# Tuning a nanobody against a Sulfobacillus protein

The target sequence was: MRYRSSVERLIGSMGVVVTAIPQERTGAGIVKVNGQQWSAVTDYTELIPVGSKVWVSARDHVTLIVVPDLG

The starting nanobody was: QVQLQESGGGLVQPGGSLRLSCAASGFPFRYSFMYWVRQAPEKGLEWVSTINPPANVKYYKDSVKGRFTVSRDNAKNTLYLQMNSLKPEDAAQYYCAKRSRGSDGSIISVDAVGYRGQGTQVTVSS

Predicted structure:
Amino acid sequence: MRYRSSVERLIGSMGVVVTAIPQERTGAGIVKVNGQQWSAVTDYTELIPVGSKVWVSARDHVTLIVVPDLG
Amino acid sequence: QVQLQESGGGLVQPGGSLRLSCAASGFPFRYSFMYWVRQAPEKGLEWVSTINPPANVKYYKDSVKGRFTVSRDNAKNTLYLQMNSLKPEDAAQYYCAKRSRGSDGSIISVDAVGYRGQGTQVTVSS
């Protein structure tokens, strides 16, 4: 815990998609997480539309890698 | 429907090792945070470890850090826990778990756990 940054604590948080996230890292969208907007990409095989719930899977610099909340 | 089936528990002496496995089906395992939790007799459910979907971020309860290693094989939908240097305090029923839809509970606690299997027993006897 002491070696984790505030960025690492964002991992596992829920977000809501503000700008659609293209599939398979083909582009970036925007998610709102903890009241703030972040650039987001996904490895998921389909576009994640606006309004979808996502989980922050990982982070790459200023970009969040997200996965959809599939159940 | 979500299915989680733990295996690999058993009886070991203090200092021994066990490797637990969890076969998962009925949900997109590779996109899910996965958890190990445990429960000793007359105790509440205790969080042990969490691993993110790509398996590059791993969290451990302080008392198991350095002794336990969580891993996953996303091609086989399988979660693992390698337990080394086992202590009597580690004796418990161990459960593989995944988070509930929409849960905002911490990923380093039992609060996010929505589904778990039937568990596998780990017994450490002197």
């Amino acid at each position: 815990m002491r070696y984790r940054s505030s960025v690492e604590r964002l991992i596992g948080s829920m977000g809501v998609v503000v700008t659609a996230i293209p599939q398979e890292r083909t582009g970036a969208g925007i998610v709102k997480v903890n009241g703030q907007q972040w650039s987001a990409v996904t490895d998921y095989t389909e576009l994640i539309p606006v309004g979808s719930k996502v989980w922050v899977s990982a982070r790459d610099h200023v970009t969040l890698i997200v996965v959809p909340d599939l159940g | 429907q979500v299915q989680l089936q733990e295996s690999g528990g058993g009886l070991v002496q203090p200092g021994g090792s066990l490797r637990l496995s969890c076969a998962a089906s009925g949900f997109p395992f590779r996109y899910s945070f996965m958890y190990w939790v445990r429960q000793a007799p007359e105790k509440g459910l205790e969080w042990v470890s969490t691993i993110n979907p790509p398996a590059n971020v791993k969290y451990y309860k302080d008392s198991v850090k350095g002794r336990f290693t969580v891993s996953r094989d996303n091609a086989k939908n399988t979660l693992y826990l390698q337990m080394n240097s086992l202590k009597p305090e580690d004796a418990a029923q161990y459960y593989c778990a995944k988070r509930s839809r929409g849960s905002d509970g911490s990923i380093i606690s039992v609060d996010a756990v929505g589904y778990r299997g039937q568990g596998t027993q780990v017994t450490v006897s002197s």

Our target came from a Sulfobacillus protein annotated as containing a cytochrome oxidase subunit II copper A binding domain. The site combined strand residues, including Gly12, Met14, Trp55 to Ala58 and Val67, with loop residues such as Ile11, Asp43, Tyr44 and the tail from Asp69 to Gly71. All three of the nanobody's binding loops, CDR1 to CDR3, reached it.

Every structure and binding change here was computed from a model of the interface, and none was measured. Numbering runs sequentially along each chain, without an antibody scheme. Each step was compared with the parent sequence, the best design up to that point.

## 1. Pro53→Leu/Arg101→Val

Pro53→Leu/Arg101→Val gave a large predicted loss. In the parent sequence, Pro53 in CDR2 rested against target Ser57, and Arg101 in CDR3 against target Gly71. The variant could not be placed reliably on the target. Losing proline's rigidity or arginine's charge may have mattered, but we cannot separate the two.

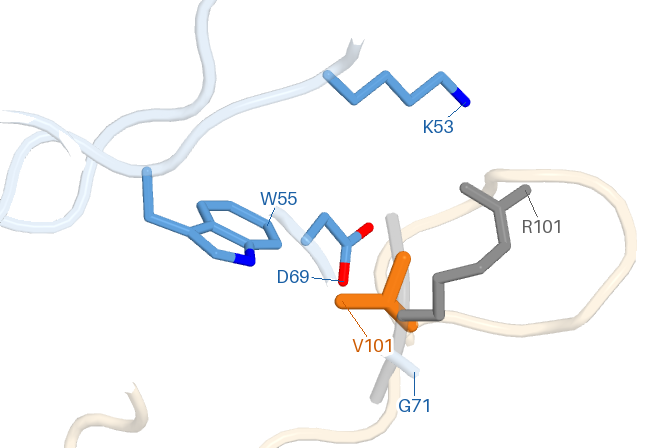
Arg101→Val is laid onto the parent's pose, with the old side chain gray, the new one orange, and target Lys53, Trp55, Asp69 and Gly71 blue. Here and below, any dashes link polar atoms that lie close in one sampled model; the text goes by what most predictions agree on, which may be fewer bonds.

## 2. Asn56→Asp

With Asn56→Asp in CDR2, the modelled interaction stayed about the same. Asparagine had no steady partner, and aspartate only grazed target Ala58. The parent sequence stood.

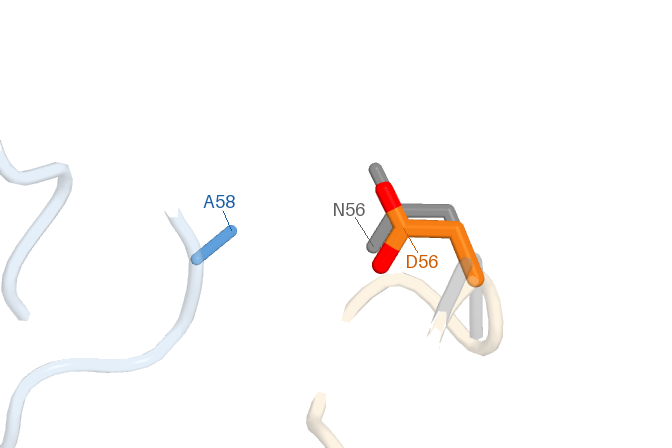
Asn56→Asp is shown beside target Ala58.

## 3. Ser100→Asn

Ser100→Asn in CDR3 was expected to make little difference. Serine made no lasting contact, and the larger amide just brushed target Trp55, apparently too lightly to matter. It was not kept.

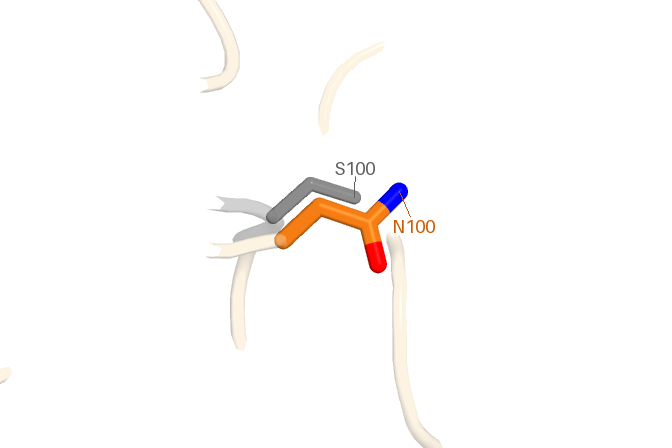
Ser100→Asn is shown with no target residue near enough to draw.

## 4. Arg99→Tyr

Next door, Arg99→Tyr was expected to hurt badly. Arginine had lain against target Trp55 and hydrogen-bonded to the backbone of target Gly12. With tyrosine, no dependable binding arrangement emerged. A stiff, neutral ring probably could not reproduce arginine's reach and hydrogen bonding.

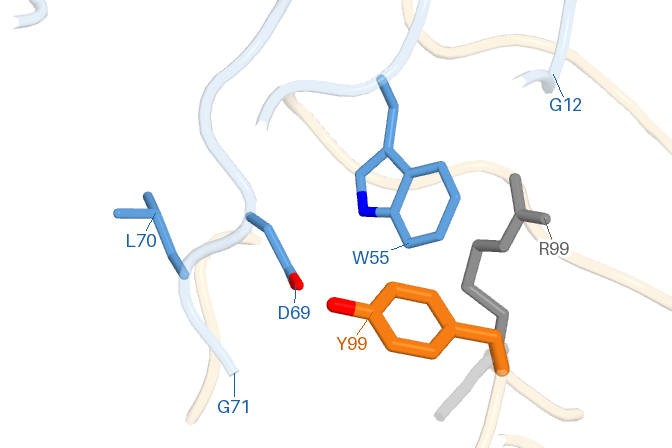
Arg99→Tyr is overlaid on the parent's pose near target Gly12, Trp55 and Asp69 to Gly71.

## 5. Tyr31→Ser/Lys98→Leu

The modelled interaction got much weaker with Tyr31→Ser/Lys98→Leu. Tyr31 in CDR1 had nestled against target Tyr44 and Val67, while Lys98 in CDR3 hydrogen-bonded to the backbone of target Gly71. The variant's placement was uncertain. Serine lacks the ring and leucine lacks the side-chain donor, so either substitution could have been responsible.

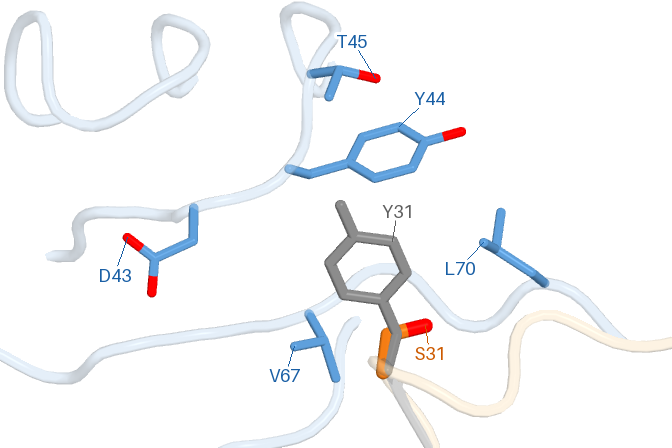
Tyr31→Ser is overlaid on the parent's pose among target Asp43, Tyr44, Thr45, Val67 and Leu70.

## 6. Arg101→Lys/Asp104→Glu

Arg101→Lys/Asp104→Glu, both in CDR3, produced a predicted gain. Lys101 kept the contact with target Gly71 and added target Asp69. Glu104 reached target Met14, where aspartate had held no steady contact. Both charges were preserved, which suggests that length and shape mattered, although neither substitution can take the credit alone. Both entered the parent sequence.

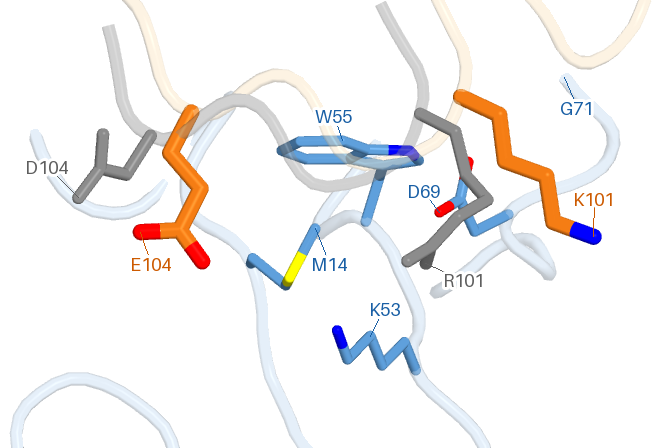
Arg101→Lys/Asp104→Glu is shown with target Met14, Lys53, Trp55, Asp69 and Gly71.

## 7. Pro54→Tyr

The nanobody with Pro54→Tyr in CDR2 was expected to be a stronger binder. Proline had only skimmed target Ser57 and Ala58. Tyrosine settled against both, reached target Ile65 and Asp43, and hydrogen-bonded to that aspartate. A large ring with a polar tip plausibly suited this partly polar, partly greasy patch. Tyr54 was carried forward.

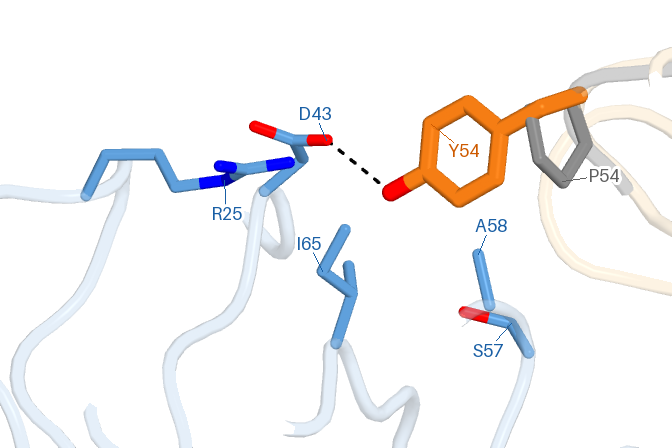
Pro54→Tyr is shown among target Arg25, Asp43, Ser57, Ala58 and Ile65.

## 8. Arg99→Trp

Arg99→Trp brought a large predicted loss. Like arginine, tryptophan lay against target Trp55. Elsewhere, binder Lys101 picked up target Leu70, but Tyr54 lost its packing against target Asp43, and Glu104 left target Met14. Contact with Trp55 alone was apparently not enough, and the bulky, uncharged ring may have disturbed the wider fit.

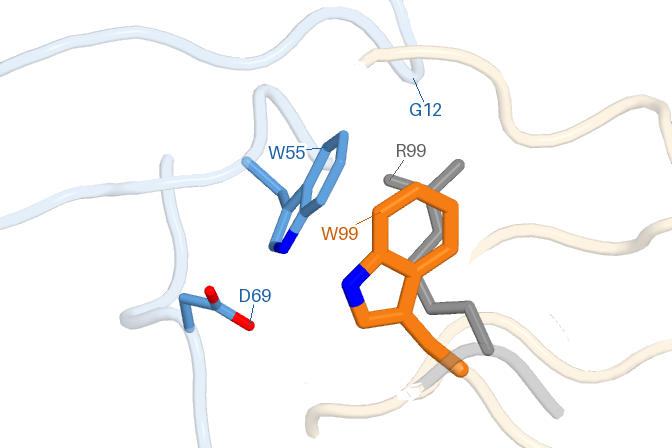
Arg99→Trp is shown with target Gly12, Trp55 and Asp69.

## 9. Lys101→His

Lys101→His was expected to hurt. Histidine retained the contacts with target Asp69 and Gly71 and even added a hydrogen bond to Asp69. But histidine is mostly neutral, and that bond may not have repaid the loss of positive charge beside an acidic tail.

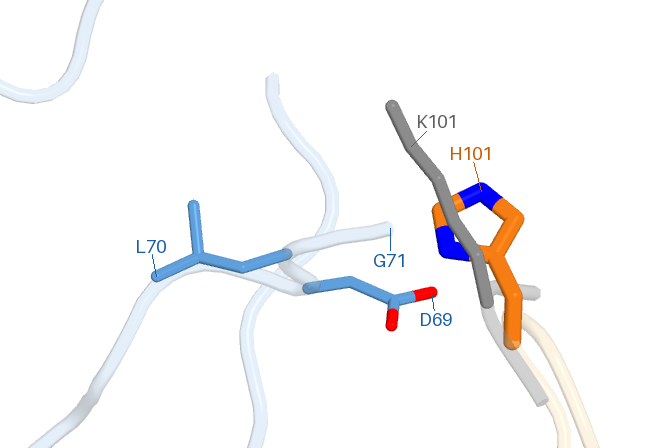
Lys101→His is shown beside target Asp69, Leu70 and Gly71.

## 10. Lys101→Asn

With Lys101→Asn, the modelled interaction got weaker. The shorter, neutral side chain still met target Gly71 but no longer reached Asp69, while binder Ile107 gained target Ile11. This again suggested a preference for a long, positive side chain, and lysine stayed.

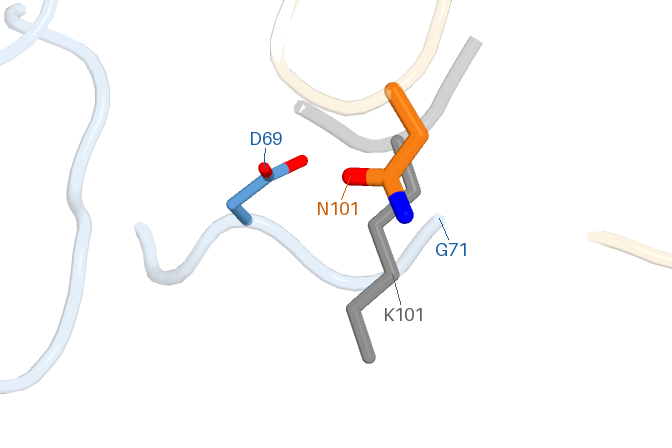
Lys101→Asn is shown beside target Asp69 and Gly71.

## 11. Arg30→Met/Arg99→Lys

The Arg30→Met/Arg99→Lys variant was expected to be a much weaker binder. Position 30 in CDR1 had no steady contact before or after. Lys99 stayed against target Trp55 and formed a salt bridge with target Asp69, and binder Pro53 gained target Val67. These contacts do not explain the loss. A need for arginine's flat guanidinium group would fit every substitution at 99, but position 30 may also have contributed.

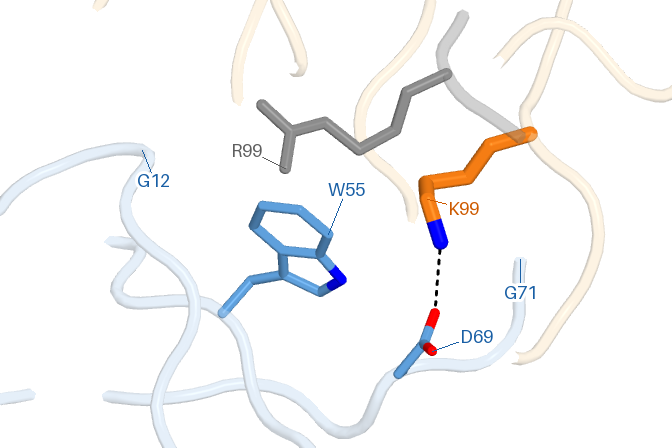
Arg99→Lys is shown with target Gly12, Trp55, Asp69 and Gly71.

## 12. Tyr54→His/Glu104→Val

Tyr54→His/Glu104→Val left predicted binding essentially unchanged. His54 preserved the hydrogen bond and packing with target Asp43 but gave up target Ser57, Ala58 and Ile65. Val104 scarcely reached target Met14, and binder Ile107 gained target Ile11. The lost contacts may have been dispensable, or the changes may have offset each other. The parent sequence was retained.

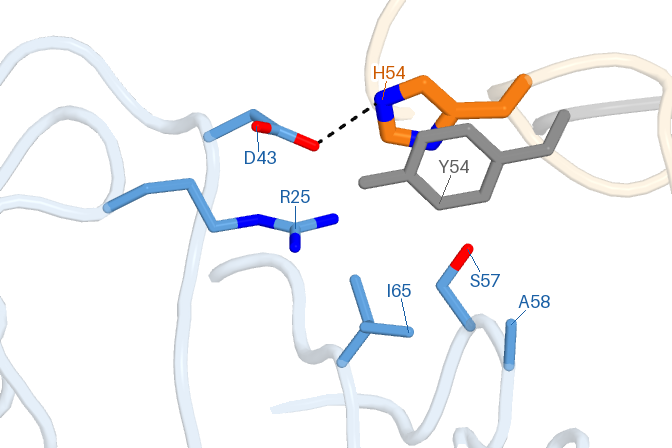
Tyr54→His is shown among target Arg25, Asp43, Ser57, Ala58 and Ile65.

## 13. Asn56→Asp

Asn56→Asp, tried on the current parent sequence, was expected to help. As in step 2, aspartate merely grazed target Ala58, where asparagine had no steady contact. This time, however, its CDR2 neighbours shifted. Asn52 gained a hydrogen bond to target Ser57, and Pro53 and Tyr54 both met target Val67. Tyr54 gave up its hydrogen bond to target Asp43 and its contacts with Ser57 and Ala58.

The benefit was therefore probably indirect, and dependent on the substitutions adopted since step 2. Asp56 joined the parent sequence.

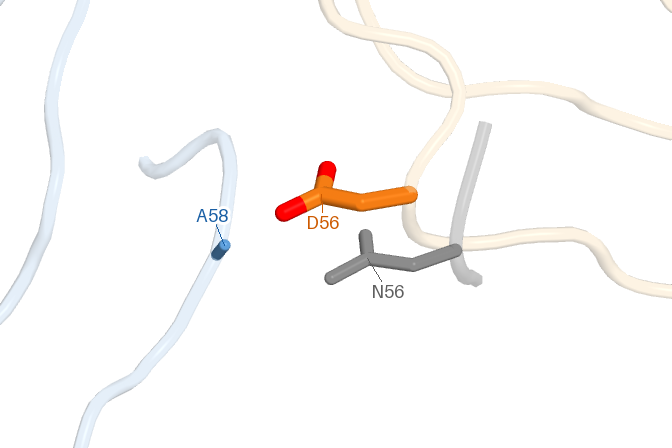
Asn56→Asp is shown next to target Ala58.

## 14. Phe33→Leu/Tyr59→Lys

Phe33→Leu/Tyr59→Lys led to a large predicted loss. Phe33 in CDR1 had spanned target Ile11, Gly12, Val56 and Ser57, and Tyr59 in CDR2 had leaned on target Arg9. The model found no convincing position for the variant. Leucine may have covered less surface, or lysine may have been repelled by Arg9, but neither was tested alone.

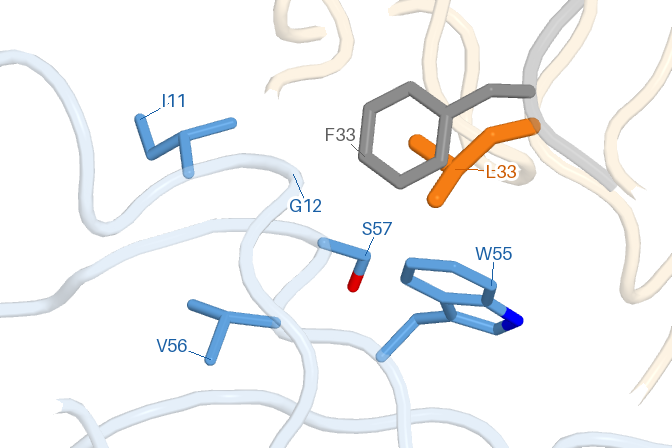
Phe33→Leu is shown with target Ile11, Gly12, Trp55, Val56 and Ser57.

## 15. Ile107→Phe

Ile107→Phe in CDR3 made the modelled interaction much weaker. Both side chains touched target Ile11 and Gly12. Binder Tyr31 gained target Leu70 and Tyr54 regained target Ser57, but Lys98 lost its hydrogen bond to the backbone of target Gly71. The larger ring may have nudged CDR3 out of position.

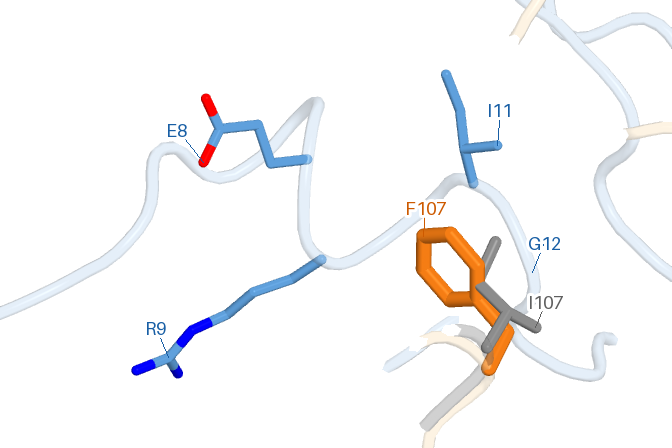
Ile107→Phe is shown near target Glu8, Arg9, Ile11 and Gly12.

## 16. Ser106→Lys

Ser106→Lys in CDR3 was expected to hurt greatly. Neither residue made a steady target contact, yet CDR2 rearranged. Asn52 lost its added hydrogen bond to target Ser57, and Pro53 and Tyr54 left target Val67. Tyr54 instead hydrogen-bonded to target Asp43 and touched Ala58 and Ile65. This partial reversal of step 13 may have mattered, though the contacts do not show how lysine would cause it.

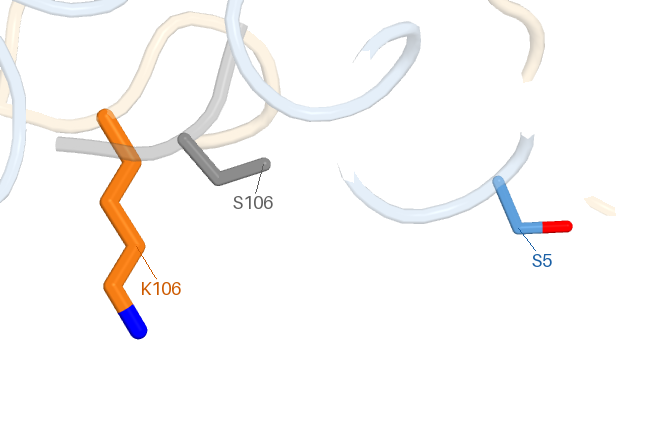
Ser106→Lys is shown near target Ser5.

## The resulting design and what the target wants

The best design came from step 13 and carried Pro54→Tyr/Asn56→Asp/Arg101→Lys/Asp104→Glu. It was expected to be a much stronger binder than the starting nanobody, and its interface was predicted with confidence.

Its sequence was: QVQLQESGGGLVQPGGSLRLSCAASGFPFRYSFMYWVRQAPEKGLEWVSTINPYADVKYYKDSVKGRFTVSRDNAKNTLYLQMNSLKPEDAAQYYCAKRSKGSEGSIISVDAVGYRGQGTQVTVSS

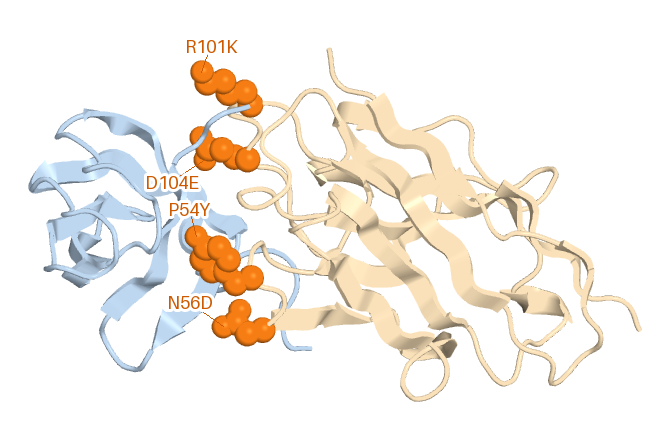
The whole complex is shown with the target pale blue, the binder pale orange, and side chains that differ from the start as orange spheres.

So what did the predictions favor? In CDR3, they favored arginine at 99, against target Trp55 and the Gly12 backbone, and isoleucine over a larger ring at 107. They preferred a long, positive lysine at 101 beside target Asp69, adopted together with a glutamate at 104 that reached target Met14.

In CDR2, they favored a ring with a polar group at 54, near target Asp43, and aspartate at 56 once the other substitutions were present. The binder's aromatic Tyr31, Phe33 and Tyr59, along with Pro53 and the hydrogen-bonding Lys98, also looked worth preserving, although each was changed only as part of a pair.

The predictions argued against replacing the binder's Arg99, removing the charge at 101, or placing lysine at 106. They also showed that an added hydrogen bond or salt bridge was no guarantee of a predicted gain, so each substitution had to be judged across the whole interface.